Designing a minibinder against otoconin-22

A tryptophan, with its broad, flat indole ring, is the most distinctive residue of this site on otoconin-22, a phospholipase A2 homolog from Xenopus laevis. Its company includes a tyrosine, two phenylalanines and several aspartates.

Target sequence: TPAQFDEMIKVTTIIYGLANFSDYGCHCGLNNQGMPVDDIDWCCHSQDCCYNKAEMSGCNPVTQTYRFYVEEQKKVECMKASNRCEKMICECDEKAANCFRKELEDYNIYFRNFSSLGACRGPRPFC

Starting binder, 65 residues: QQLGHKSEPEIRAIVAALIAANGGRPDPAELADLRERLPPENHEVFDEVARREVEKARERLRRAQ

All structures and binding outcomes here come from computation, not measurement.

At the start, the binder's first helix lies along target Tyr110, Phe111, Phe114 and Val37, while its third helix reaches Asp39, Asp106 and the tryptophan, Trp42. Each round makes its swaps in the baseline, the best binder so far, and is compared with it.

1. Problem: What follows from swapping histidine 5 to phenylalanine and glutamate 36 to arginine? Solution: Predicted affinity decreases sharply. Neither original residue, one in a loop and one in the second helix, holds a steady target contact, yet the variant cannot be placed reliably. The contacts offer no explanation, and neither swap can be singled out.

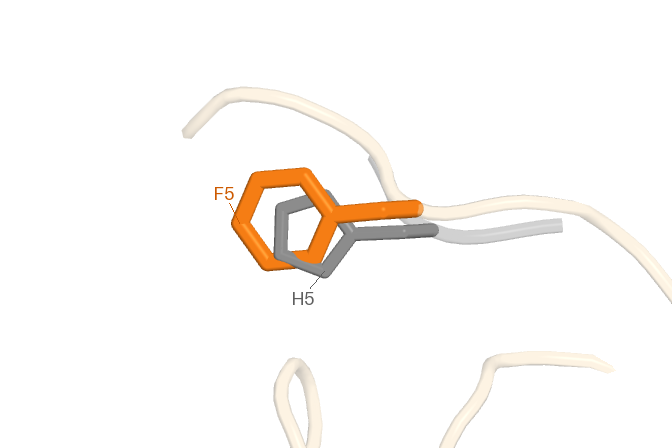
Histidine 5 to phenylalanine, with the old side chain gray and the new one orange; target residues, blue in these close-ups, are too distant to appear. Here and below, any dashes link polar atoms that lie close in one sampled model; only those that persist from model to model count as bonds in the text.

2. Problem: How does alanine 64 to methionine fare, near the end of the third helix? Solution: Predicted affinity increases greatly. Alanine makes no lasting contact, whereas methionine reaches target Trp42. Its long, flexible, sulfur-containing side chain suits an aromatic face and probably adds buried nonpolar surface. This variant becomes the baseline.

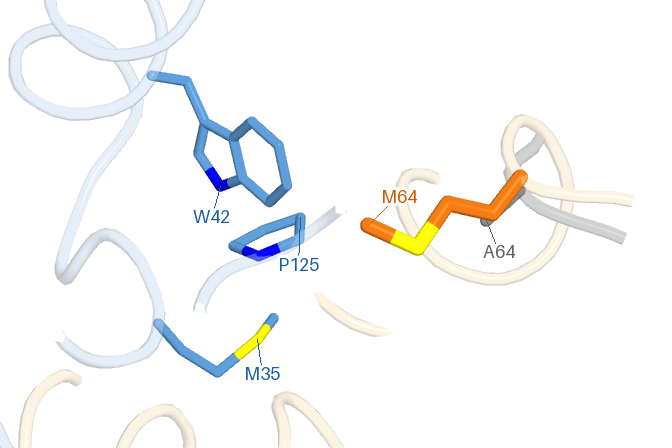
Alanine 64 to methionine, with target Met35, Trp42 and Pro125.

3. Problem: What about lysine 56 to histidine, in the same helix? Solution: The design ranks far lower. Lysine forms a salt bridge with target Asp106, while the variant has no dependable binding position. Histidine is shorter and mostly neutral, so it is probably a poor partner for this acidic patch.

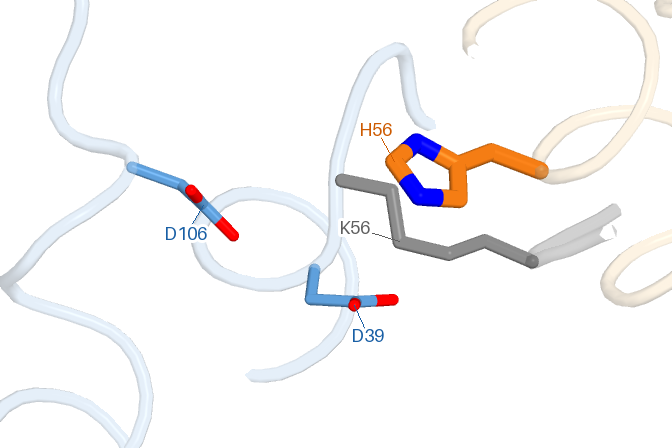
Lysine 56 to histidine, with target Asp39 and Asp106.

4. Problem: One turn earlier, what does arginine 52 to glycine do? Solution: The predicted effect is strongly negative. Arginine only grazes target Asp106, but with glycine the model finds no convincing complex. The swap removes a positive charge near an aspartate and may also loosen the helix, since glycine makes the backbone more flexible.

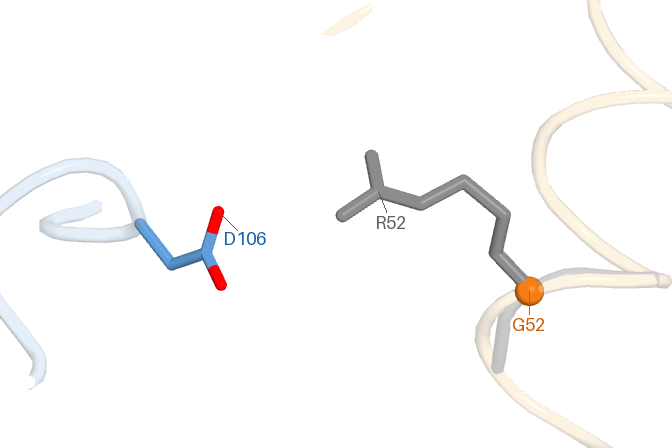
Arginine 52 to glycine, overlaid on the earlier design's pose, with target Asp106.

5. Problem: In the first helix, how does glutamate 10 to valine compare? Solution: It ranks much worse. Both side chains rest against target Tyr110, so the contacts alone do not explain the drop. Valine may lack the reach and polar tip that suit a tyrosine, which offers a hydroxyl as well as a ring.

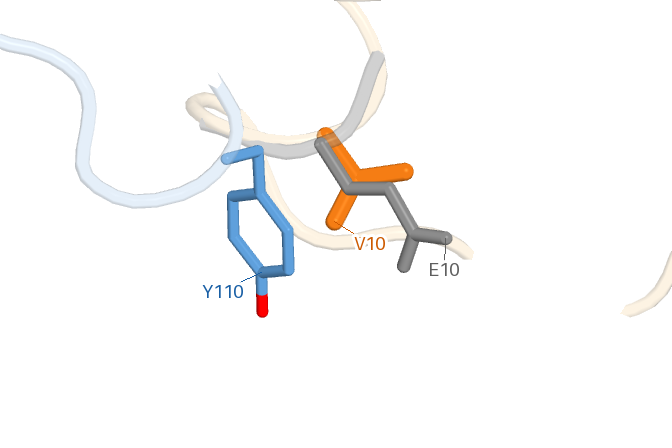
Glutamate 10 to valine, with target Tyr110.

6. Problem: What comes of serine 7 to asparagine, in the loop before that helix? Solution: There is a large decrease in predicted affinity. Serine merely brushes target Tyr110, and the asparagine variant's placement is uncertain. So faint a contact explains little; serine may instead help to shape the start of the helix.

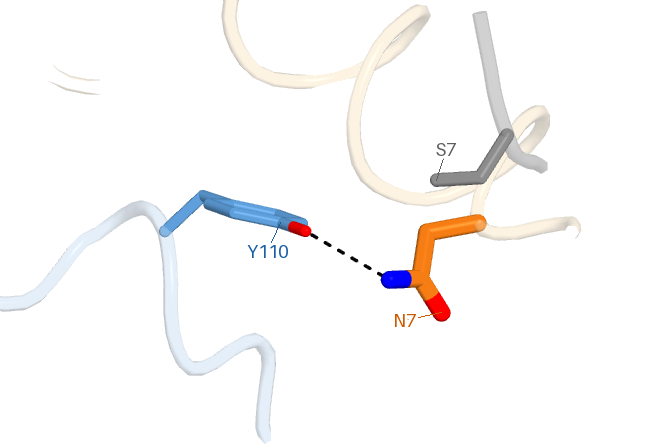
Serine 7 to asparagine, with target Tyr110.

7. Problem: Where does arginine 60 to phenylalanine, in the third helix, leave the design? Solution: It ranks far below the baseline. Arginine both pairs with target Asp39 and lies against Trp42. Phenylalanine keeps Trp42 and meets Met35 and Asp38, but cannot form a salt bridge. The binder moves, gaining contacts with target Ala119 and Pro123, while its Ala20 leaves Met35 and Val37 and its Lys56 loses Asp106. The new contacts apparently cannot repay those losses.

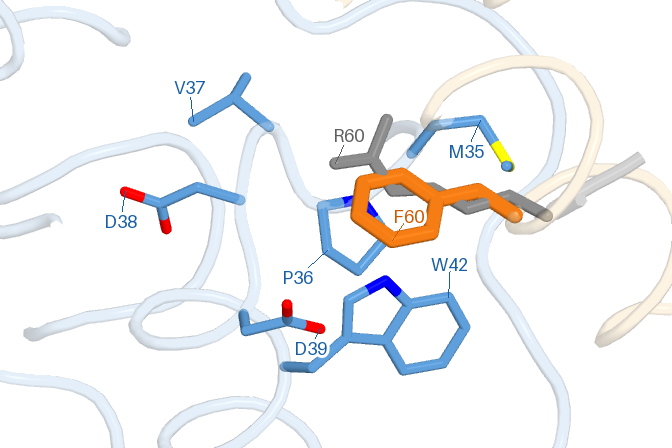
Arginine 60 to phenylalanine, with the old binder overlaid on the new pose, near target Met35, Asp38, Asp39 and Trp42.

8. Problem: What happens with alanine 17 to glycine, in the first helix? Solution: Predicted affinity decreases steeply. Alanine's methyl group sits against target Phe114, which glycine hardly reaches. Lost nonpolar contact and a floppier helix are both plausible causes.

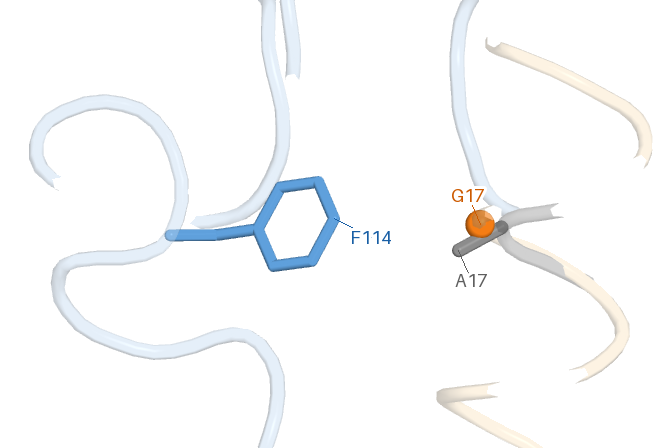
Alanine 17 to glycine, with target Phe114.

9. Problem: How do glutamate 10 to methionine and alanine 13 to glutamine fare together? Solution: The pair ranks much lower. The original first-helix residues touch target Tyr110 and Phe111, respectively, and the variant yields no trustworthy arrangement. Glutamine may crowd the rings, or methionine may miss glutamate's polar tip; this round cannot separate the two.

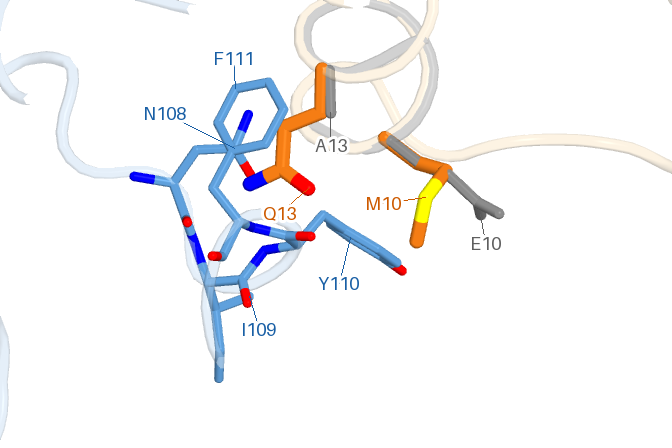
Glutamate 10 to methionine and alanine 13 to glutamine, overlaid on the earlier design's pose, with target Asn108, Tyr110 and Phe111.

10. Problem: And glutamate 10 to leucine with alanine 16 to arginine, also in the first helix? Solution: The predicted effect is negative. Leucine keeps the contact with target Tyr110. Arginine retains Phe111, adds salt bridges to Asp38 and Asp106, and hydrogen-bonds to the Asp106 backbone, while binder Arg12 loses its bond to that backbone. The new bonds may not cover the cost of shedding water from charged groups, or losing Glu10 may outweigh them.

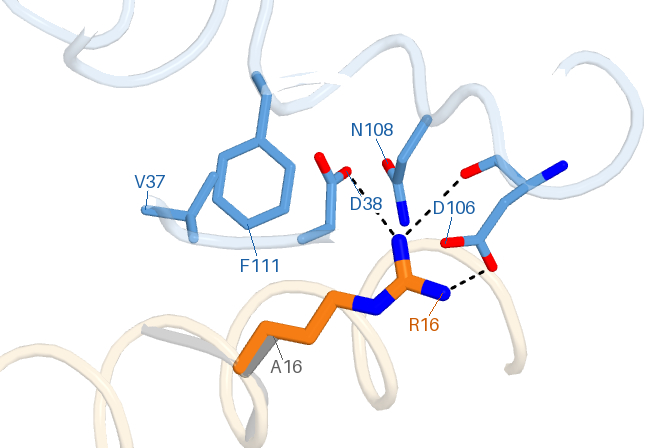
Alanine 16 to arginine, with target Asp38, Asp106 and Phe111.

11. Problem: What do alanine 16 to leucine and alanine 17 to threonine bring? Solution: The design ranks higher. These first-helix positions keep their target partners, Phe111 and Phe114, and binder Lys56 gains a salt bridge with Asp39. The larger side chains probably fit more snugly against the rings, though neither can take the credit alone. Both join Met64 in the new baseline.

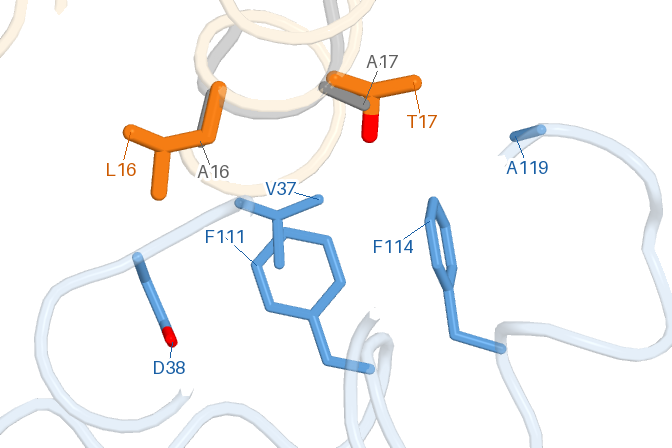
Alanine 16 to leucine and alanine 17 to threonine, with target Val37, Phe111 and Phe114.

12. Problem: One turn earlier, what is the effect of alanine 13 to lysine? Solution: The predicted effect is negative, and large. Alanine now nestles against both target Tyr110 and Phe111, whereas lysine keeps only Tyr110. Together with the glutamine variant, this suggests a tight spot unsuited to long, polar side chains.

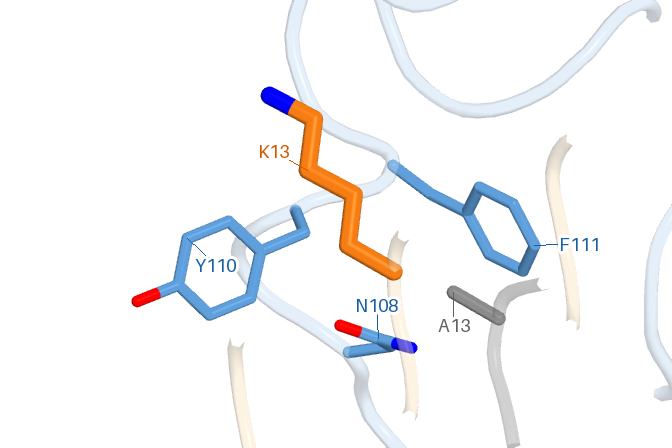
Alanine 13 to lysine, with target Asn108, Tyr110 and Phe111.

13. Problem: How does leucine 16 to valine turn out? Solution: It ranks far worse. Leucine leans on target Phe111, but the valine variant cannot be docked with confidence. Size alone is an unlikely reason, since the smaller alanine also touches that ring. Valine branches next to the backbone, which may fit badly at this point in the helix.

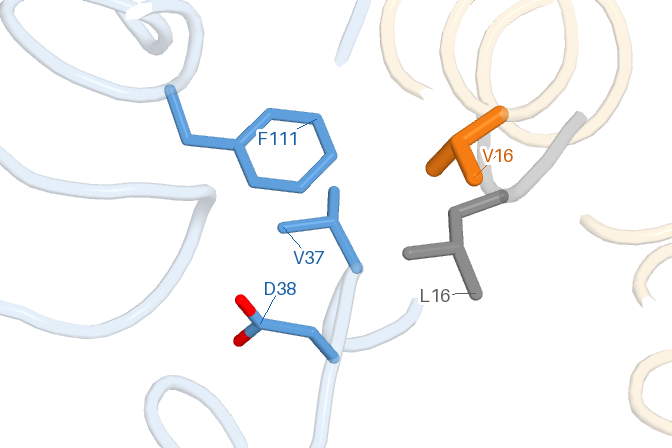
Leucine 16 to valine, with target Val37, Asp38 and Phe111.

14. Problem: What results from threonine 17 to leucine with proline 28 to glutamate? Solution: Predicted affinity decreases. Leucine extends threonine's contact with target Phe114 to Val37 and Phe111, while position 28, in the second helix, has no steady partner either way. Leucine may be too bulky, or losing proline may alter the binder's shape. The contacts do not settle it.

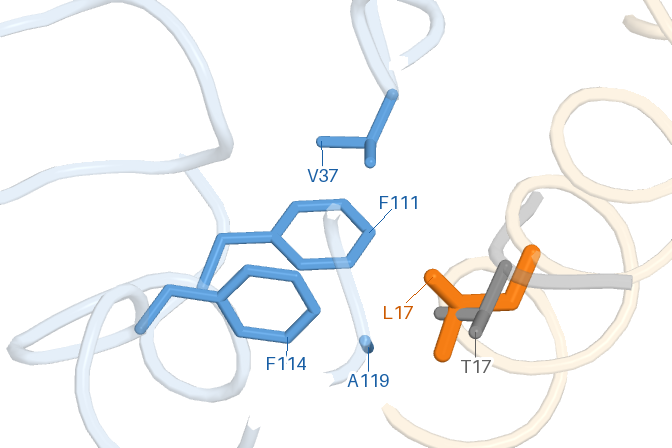
Threonine 17 to leucine, with target Val37, Phe111 and Phe114.

15. Problem: What does arginine 60 to phenylalanine do in the present baseline? Solution: The variant ranks far lower. Phenylalanine gives up the salt bridge to target Asp39 and settles among Met35, Pro36, Trp42, Pro123 and Pro125. As the binder repositions, its first helix gains contacts with Ala119, and its Leu16 replaces Ala20 against Val37. The bridges from binder Arg52 to Asp106 and Lys56 to Asp39 also vanish, suggesting that Arg60 anchors the whole charged face.

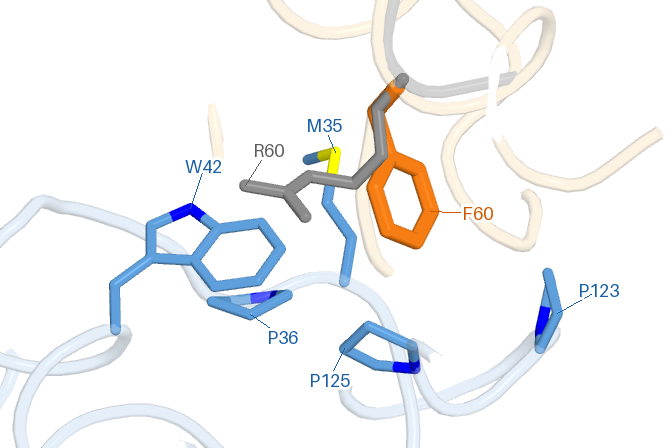
Arginine 60 to phenylalanine, with the old binder overlaid on the new pose, near target Met35, Pro36, Trp42, Pro123 and Pro125.

16. Problem: What is the outcome of lysine 56 to alanine, in the third helix? Solution: The design ranks worse. Lysine's salt bridge with target Asp39 gives way to no steady contact, and binder Arg52 loses its bridge to Asp106 too. As with histidine, the likely problem is the absence of a long, positive side chain.

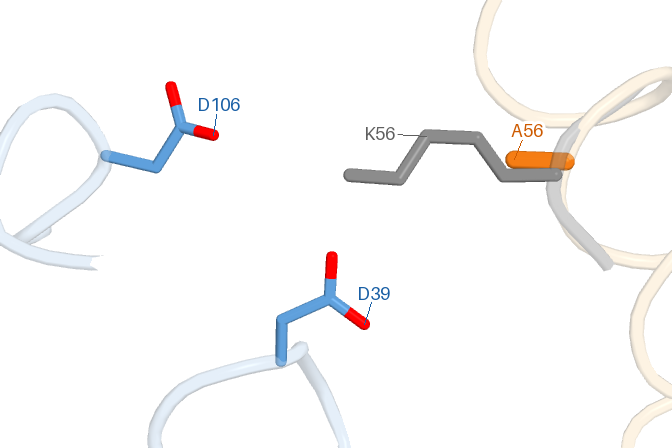
Lysine 56 to alanine, with target Asp39 and Asp106.

The best design overall comes from round 11 and carries Leu16, Thr17 and Met64. It ranks far above the starting binder, and its interface is predicted with confidence.

Final sequence: QQLGHKSEPEIRAIVLTLIAANGGRPDPAELADLRERLPPENHEVFDEVARREVEKARERLRRMQ

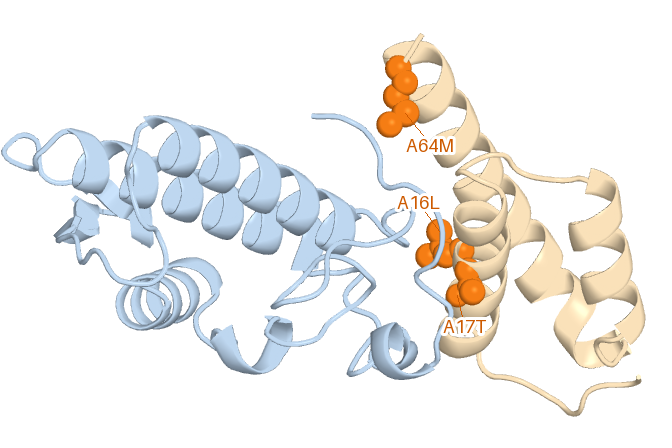
The whole final complex, with the target pale blue, the binder pale orange and the side chains that differ from the start as orange spheres.

What does this target want from a binder? Along the first helix, the predictions favor a close fit to the aromatic rings: a small Ala13 against target Tyr110 and Phe111, with Leu16 and Thr17, favored as a pair, against Phe111 and Phe114. Binder Glu10 both touches and hydrogen-bonds to Tyr110. Binder Pro9 meets Tyr110 and the Asn108 backbone-level hydrogen-bonding site, and Ala20 meets Val37, though neither position is varied here.

Along the third helix, the predictions favor long, positive side chains: Arg52 for target Asp106, and Lys56 and Arg60 for Asp39. Target Trp42 is best served by Arg60 together with the flexible, nonpolar Met64.

They disfavor glycine at binder positions 17 and 52, valine at 10 and 16, lysine at 13, asparagine at 7, and removing the charge at 56 or 60. Extra contacts alone do not ensure higher predicted affinity, especially when they come at the expense of existing salt bridges.